User: The target is the ribonuclease P protein component from Marispirochaeta.

Target sequence: MRKSPTSLSRDERLRRRGDITSLFAAGKSVSGGALRLVYRSNGSDTSRLLVTLRRKFGTAVERNRARRLVKEAYRIQKSNIRSGYDIGFVVYQKSMSYTETAEAMLSLLKRAGLYEN

Starting binder: QNEALTPEGKLEMLYDFIAALGQLYIAKKLGKEDDPDFDYDFKDEELPEILELYKDDIIIILNN

Predicted starting complex, target first:
């Protein structure tokens, strides 16, 4: 089997218009400068992830890398993140290492009360 | 734990929402809505179309 316990399924991705609108309209927000976290209870057992970047973030290579790092950091921490939330990360800072990304993410998740430690 | 938004923070949130809508617009335009690896930005010339297409959603954001 190629899927690990930390992999993301289609059901764990936030991609519908109305759900994205609800997240930004009714969600709570915390920011660390490098990342913004927007989050909202979704009434189900499954958390869903949105990753986006600020407009005009950088080159295609920089954008692909930033999204990949956030998705990977989330995927690895997924078992420690509360279920039942729509979760959005907006990336502001370019050129973060994986470790910097994971630390920024963890900090925001703890401030939001979404991390089960 | 929720942070109060300043007027500048609310504007930044709006821009972030528009970026997310732009991603959705491009995904729909290219038939990539369900592609887990889709990761495209929209072009500046596409912004007016995005704003018009999602105007009702933007109004919802502005009224909250």
């Amino acid at each position: 089997m190629r899927k690990s316990p930390t992999s993301l399924s289609r059901d764990e991705r936030l991609r519908r218009r109305g759900d994205i609108t609800s997240l930004f309209a009714a969600g709570k927000s915390v920011s660390g400068g490098a990342l913004r976290l927007v989050y909202r209870s979704n009434g189900s057992d499954t958390s869903r992830l949105l990753v986006t970047l600020r407009r005009k973030f950088g080159t295609a290579v920089e954008r692909n890398r930033a999204r990949r790092l956030v998705k990977e950091a989330y995927r690895i921490q997924k078992s420690n993140i509360r279920s039942g939330y729509d979760i959005g990360f907006v990336v502001y800072q370019k050129s973060m290492s994986y470790t910097e990304t994971a630390e920024a993410m963890l900090s925001l998740l703890k401030r939001a009360g979404l991390y089960e430690n | 734990q929720n942070e109060a938004l300043t007027p500048e923070g609310k504007l930044e949130m709006l821009y972030d929402f528009i970026a997310a809508l732009g991603q959705l617009y491009i995904a729909k335009k290219l038939g990539k809505e369900d592609d887990p690896d889709f990761d495209y930005d929209f072009k500046d010339e596409e912004l007016p179309e995005i704003l018009e297409l999602y105007k009702d959603d933007i109004i919802i954001i502005l009224n909250n």

Advisor: Every structure and outcome here is predicted, and none is measured.

User: What happens with valine in place of the binder's Ala20 and lysine in place of Leu53?

Advisor: The design ranks better and becomes the current lead. In helix 1, Ala20 only grazes the target's Ile20, Phe24, Leu50 and Thr52, whereas valine nestles against all four. In helix 2, position 53 gives up a marginal contact with target Arg17. Filling the largely hydrophobic patch is the likelier source of the gain, though the two mutations are not tested separately.

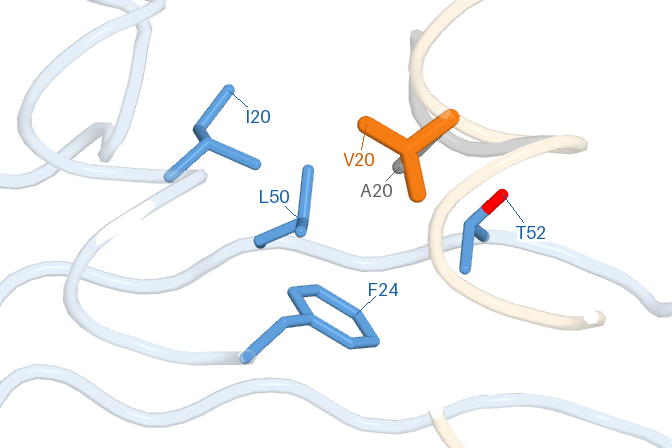
Valine (orange) in place of Ala20 (gray), with target Ile20, Phe24, Leu50 and Thr52 (blue). Dashes in these pictures mark polar contacts in a single prediction; some don't hold up in repeat predictions, and the text doesn't count them.

User: What about aspartate in place of Glu12?

Advisor: Predicted affinity is about the same, so Glu12 stays. Either acid at this helix 1 position forms a salt bridge with target Arg36, suggesting that the pairing tolerates a shorter side chain.

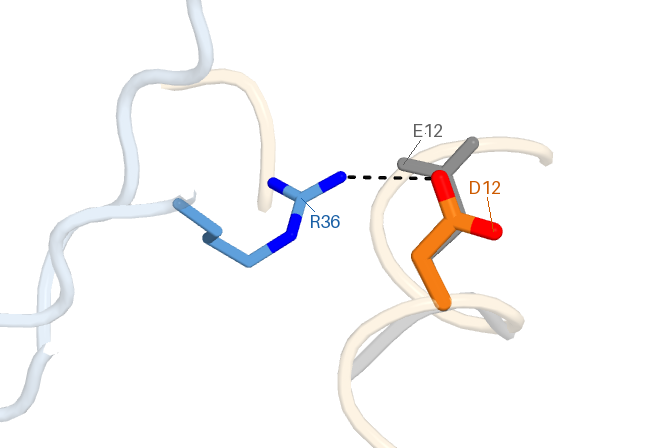
Aspartate in place of Glu12, beside target Arg36.

User: And tyrosine in place of Glu3, with proline in place of Asp57?

Advisor: This step ranks worse and is dropped. From the binder's opening loop, Glu3 hydrogen-bonds to the target strand at Ser29 and Ser31 and forms salt bridges with target Arg36 and Arg111. Tyrosine holds none of these. In helix 2, proline still touches target Arg17 and Thr21 but loses Asp57's salt bridge and hydrogen bond to them, and it may also strain the helix. Either mutation could be responsible.

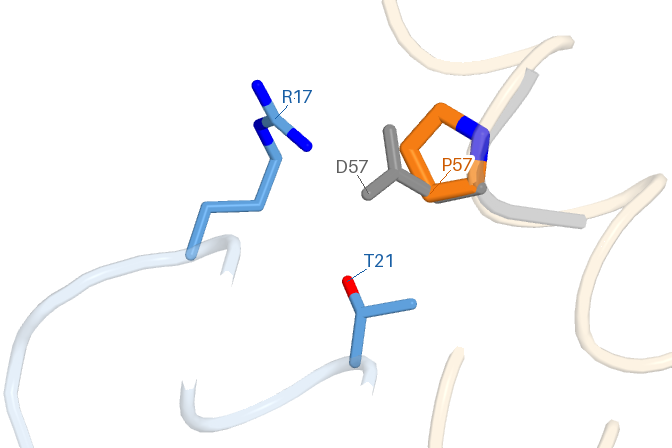
Proline in place of Asp57, with target Arg17 and Thr21.

User: How does methionine in place of Tyr40 fare?

Advisor: It ranks about level with the current lead, which stands. Both side chains at this loop position merely brush target Arg63, so neither seems to contribute much to the interface.

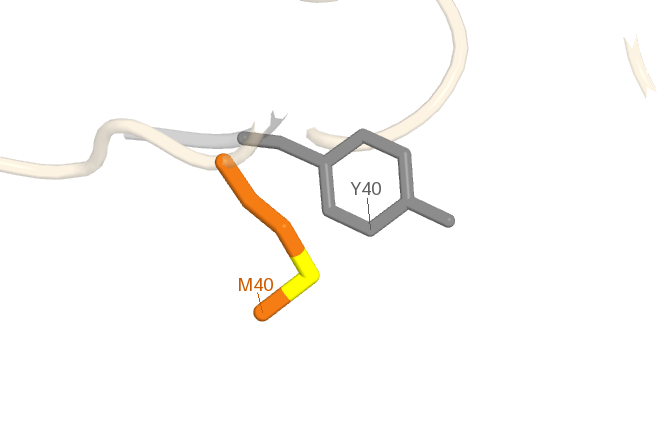
Methionine in place of Tyr40, with no target residue near enough to draw.

User: What comes of lysine in place of Asp16 and asparagine in place of Asp41?

Advisor: Predicted affinity is far lower, and neither is kept. Asp16, in helix 1, pairs with target Arg36 and hydrogen-bonds to target Tyr92. Asp41, in the loop between the helices, forms salt bridges with target Arg55 and Arg63. The variant cannot be placed reliably on the target, so its contacts are unknown. Reversing one charge and removing another plausibly suits this basic surface poorly, but each mutation's share is unclear.

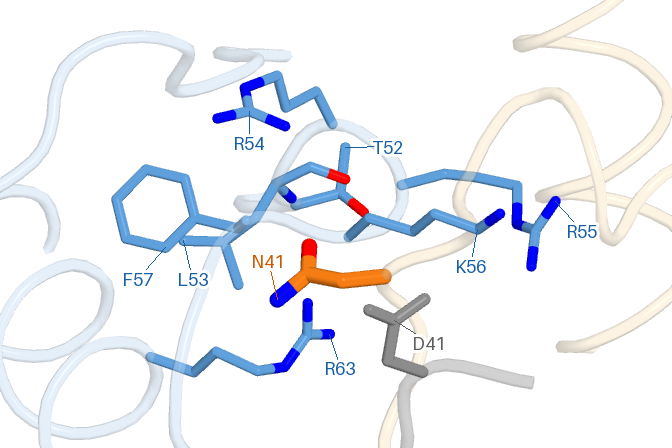
Asparagine in place of Asp41, overlaid on the current lead's pose, near target Arg55, Lys56 and Arg63.

User: What does aspartate in place of Glu3 do?

Advisor: It is expected to help, and it joins the current lead. Aspartate keeps the backbone hydrogen bond to target Ser29 and the salt bridge to target Arg36, while losing the one to Arg111. It rests against target Ser29 instead of Val30, and the binder's Met13 now reaches that serine too. The loop may sit more snugly, but these traded contacts do not clearly explain the gain.

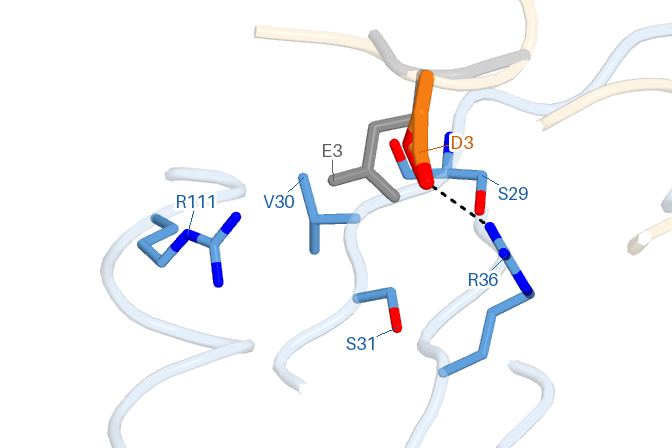
Aspartate in place of Glu3, with target Ser29, Val30, Ser31, Arg36 and Arg111.

User: And proline in place of Glu33?

Advisor: The design ranks far worse, so Glu33 remains. This loop residue hardly reaches target Arg15, and proline has no lasting partner. Farther away, binder Asp41 loses its salt bridge to target Arg55, and binder Asp16 no longer lies against target Tyr92. Proline restricts the backbone, so it may reshape the loop and disturb contacts beyond its own position.

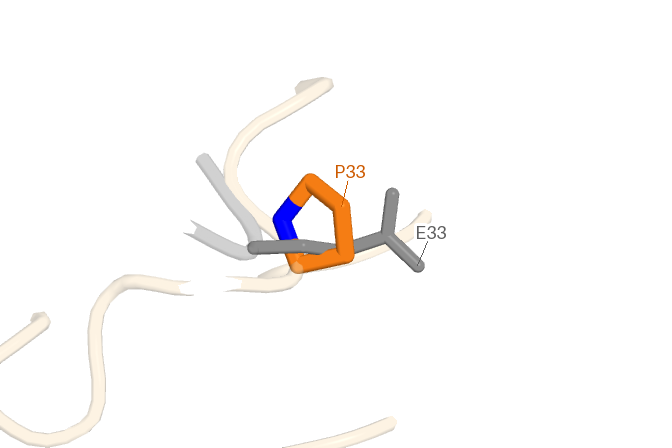
Proline in place of Glu33, with no target residue close enough to show.

User: What about aspartate in place of Leu5?

Advisor: It is expected to make little difference and is not adopted. Neither residue steadily engages the target from this part of the opening loop, which probably leaves the added charge without a partner.

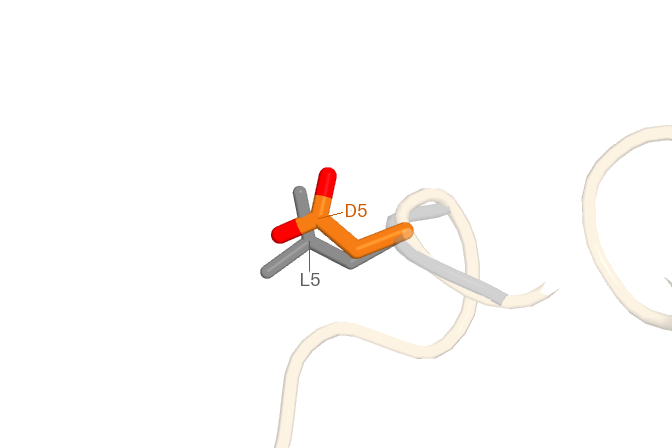
Aspartate in place of Leu5, with no target residue within drawing range.

User: How about serine in place of Ala4, together with glutamine in place of Tyr54?

Advisor: The pair is expected to hurt badly and is discarded. In the opening loop, serine turns a faint contact with target Gly27 into a hydrogen bond to its backbone. In helix 2, glutamine hydrogen-bonds to target Arg17 but removes the ring lying against it. Binder Met13, Asp16 and Val20 also lose close contact with target Val38, Tyr92 and Ile20, respectively. The new bonds may not repay the lost packing, though neither mutation can be singled out.

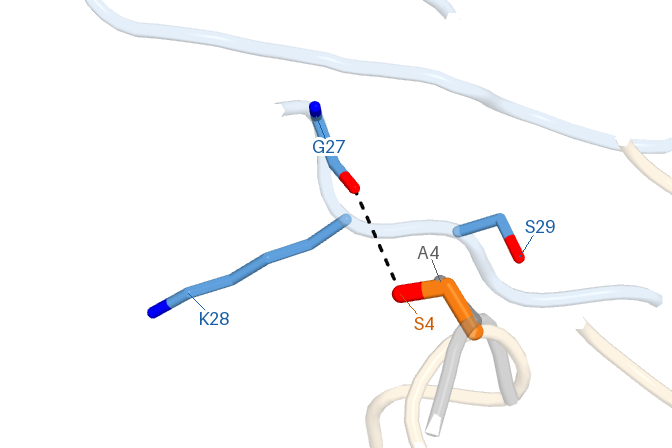
Serine in place of Ala4, with target Gly27, Lys28 and Ser29.

User: What happens with phenylalanine in place of Ile61?

Advisor: Predicted affinity is higher, making this the current lead. Both residues sit against target Phe24 and Ala25 from helix 2. Since the partners are unchanged, a reasonable inference is that the larger aromatic side chain covers this hydrophobic surface more fully.

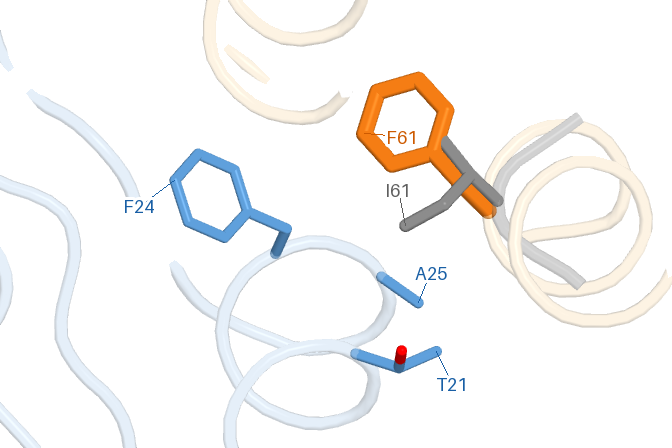
Phenylalanine in place of Ile61, with target Thr21, Phe24 and Ala25.

User: And tryptophan in place of Asp37, with glutamate in place of Asp44?

Advisor: This step ranks worse, and both aspartates stay. In the central loop, Asp37 only skims target Arg67 and Lys71. Tryptophan leans on that lysine and makes a backbone hydrogen bond to the arginine, but binder Pro36 loses its own bond there. In helix 2, Asp44 pairs with target Arg55 and Lys56, whereas glutamate holds only Arg55. Poorer charge matching at either position could explain the decline.

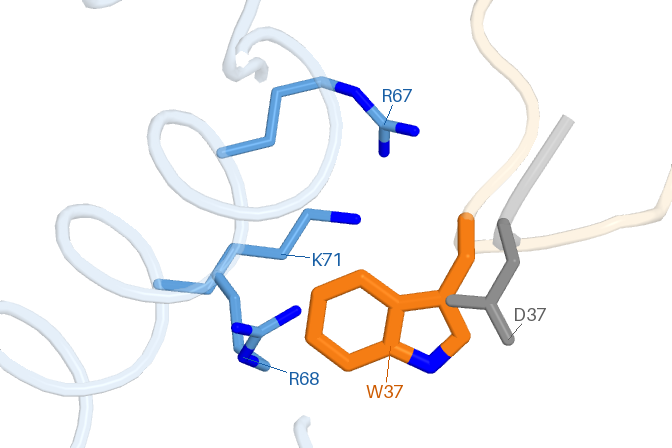
Tryptophan in place of Asp37, with target Arg67, Arg68 and Lys71.

User: What about glutamate in place of Asp3 and glutamine in place of Glu12?

Advisor: The ranking hardly moves, and the current lead stands. Glutamate keeps the links to target Ser29 and Arg36 and adds contact with Val30. Glutamine trades Glu12's salt bridge to target Arg36 for contact with target Tyr92. That bridge appears dispensable here, unless the two mutations offset each other.

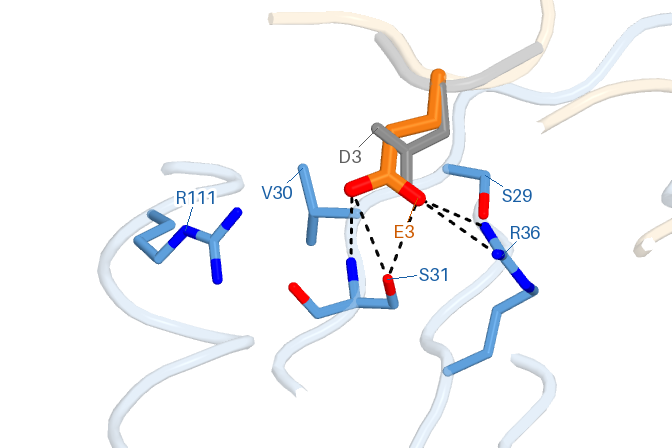
Glutamate in place of Asp3, with target Ser29, Val30, Ser31, Arg36 and Arg111.

User: How does tryptophan in place of Tyr54 do?

Advisor: Predicted affinity is essentially unchanged, so tyrosine stays. Either ring lies against target Arg17, as flat aromatic groups often do with arginine. Binder Asp41 loses its salt bridge to target Arg55 without evident cost, so that loss alone probably does not account for the result with proline at position 33.

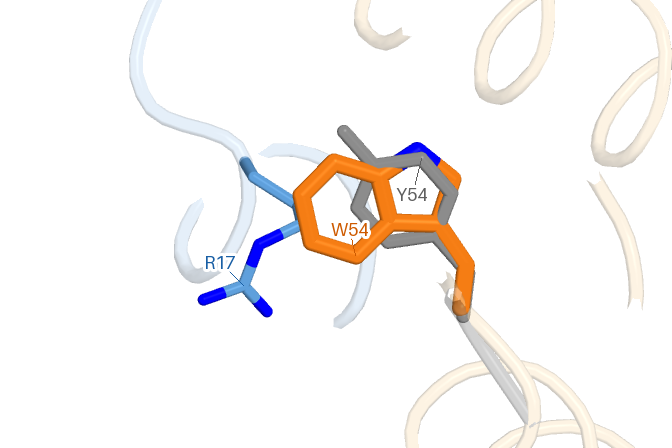
Tryptophan in place of Tyr54, beside target Arg17.

User: And phenylalanine in place of Lys43?

Advisor: It is expected to hurt and is left out. Both residues make only glancing contact with target Arg55, but their neighbors in the binder's loop lose bonds to that arginine: a salt bridge from Asp41 and a backbone hydrogen bond from Phe42. Binder Asp37 gains a salt bridge to target Lys71, so the loop may be shifting into a less favorable arrangement overall.

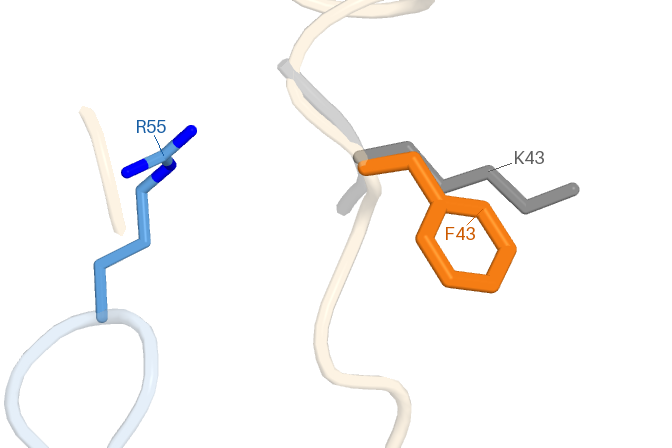
Phenylalanine in place of Lys43, near target Arg55.

User: What does glutamate in place of Asp3 do by itself?

Advisor: It ranks about the same, and Asp3 is retained. Both acids hydrogen-bond to target Ser29 and Ser31 and pair with target Arg36. Undoing the earlier mutation has no clear cost, so aspartate's advantage is uncertain or depends on the rest of the sequence.

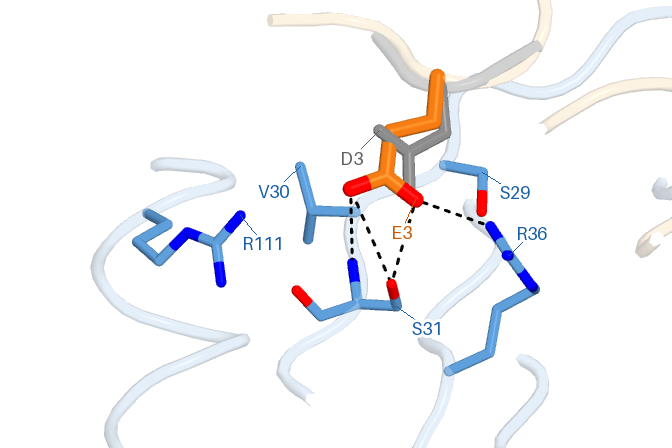
Glutamate in place of Asp3, near target Ser29, Val30, Ser31, Arg36 and Arg111.

User: What about phenylalanine in place of Tyr54?

Advisor: Predicted affinity holds steady, leaving the current lead as it is. The ring still rests on target Arg17, suggesting that tyrosine's hydroxyl is unnecessary. Binder Lys53 gains a backbone hydrogen bond to that arginine but also brings a like charge close to it.

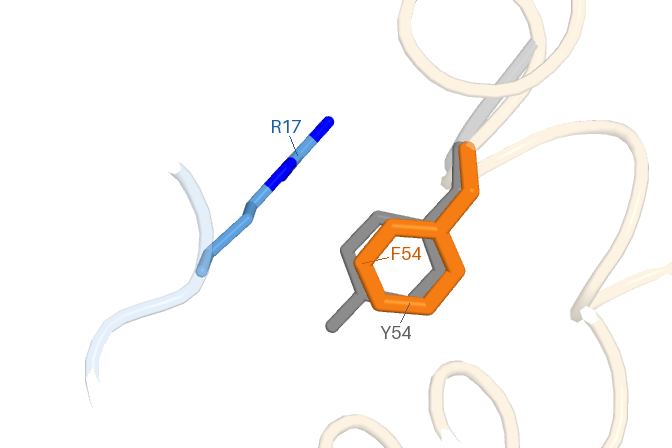
Phenylalanine in place of Tyr54, beside target Arg17.

User: Which design is best overall, and what does this target want from a binder?

Advisor: The best carries Asp3, Val20, Lys53 and Phe61. It ranks far better than the start, and its interface is predicted with confidence.

Its sequence: QNDALTPEGKLEMLYDFIAVLGQLYIAKKLGKEDDPDFDYDFKDEELPEILEKYKDDIIIFLNN

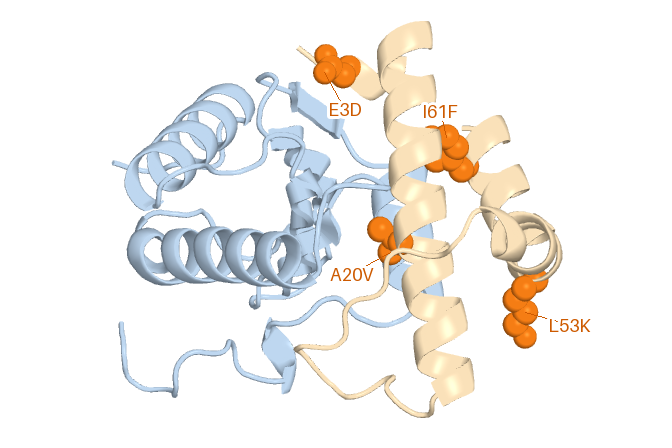
The final complex, with the target pale blue, the binder pale orange and side chains that differ from the start as orange spheres.

The predictions favor a hydrophobic center flanked by acids. Binder Phe17, Val20, Leu24 and Phe61 cover the target surface around Ile20 and Phe24. Phenylalanine improves on isoleucine at position 61, and valine probably improves on alanine at 20. At position 54, tyrosine, tryptophan and phenylalanine all suit target Arg17.

Around that center, the favored design keeps an acid of either length at position 3 and aspartate at 16 for target Arg36. Binder Asp57 meets target Arg17, while binder Asp34, Asp39, Asp41 and Asp44 engage the target's Arg10, Arg15, Arg55, Lys56 and Arg63.

The predictions argue against proline at binder position 33 and phenylalanine at 43, although those loop positions scarcely meet the target. With less certainty, because the mutations come in pairs, they also discourage removing the acids at 3, 16, 37, 41 and 57, lengthening Asp44, or giving up the ring at 54.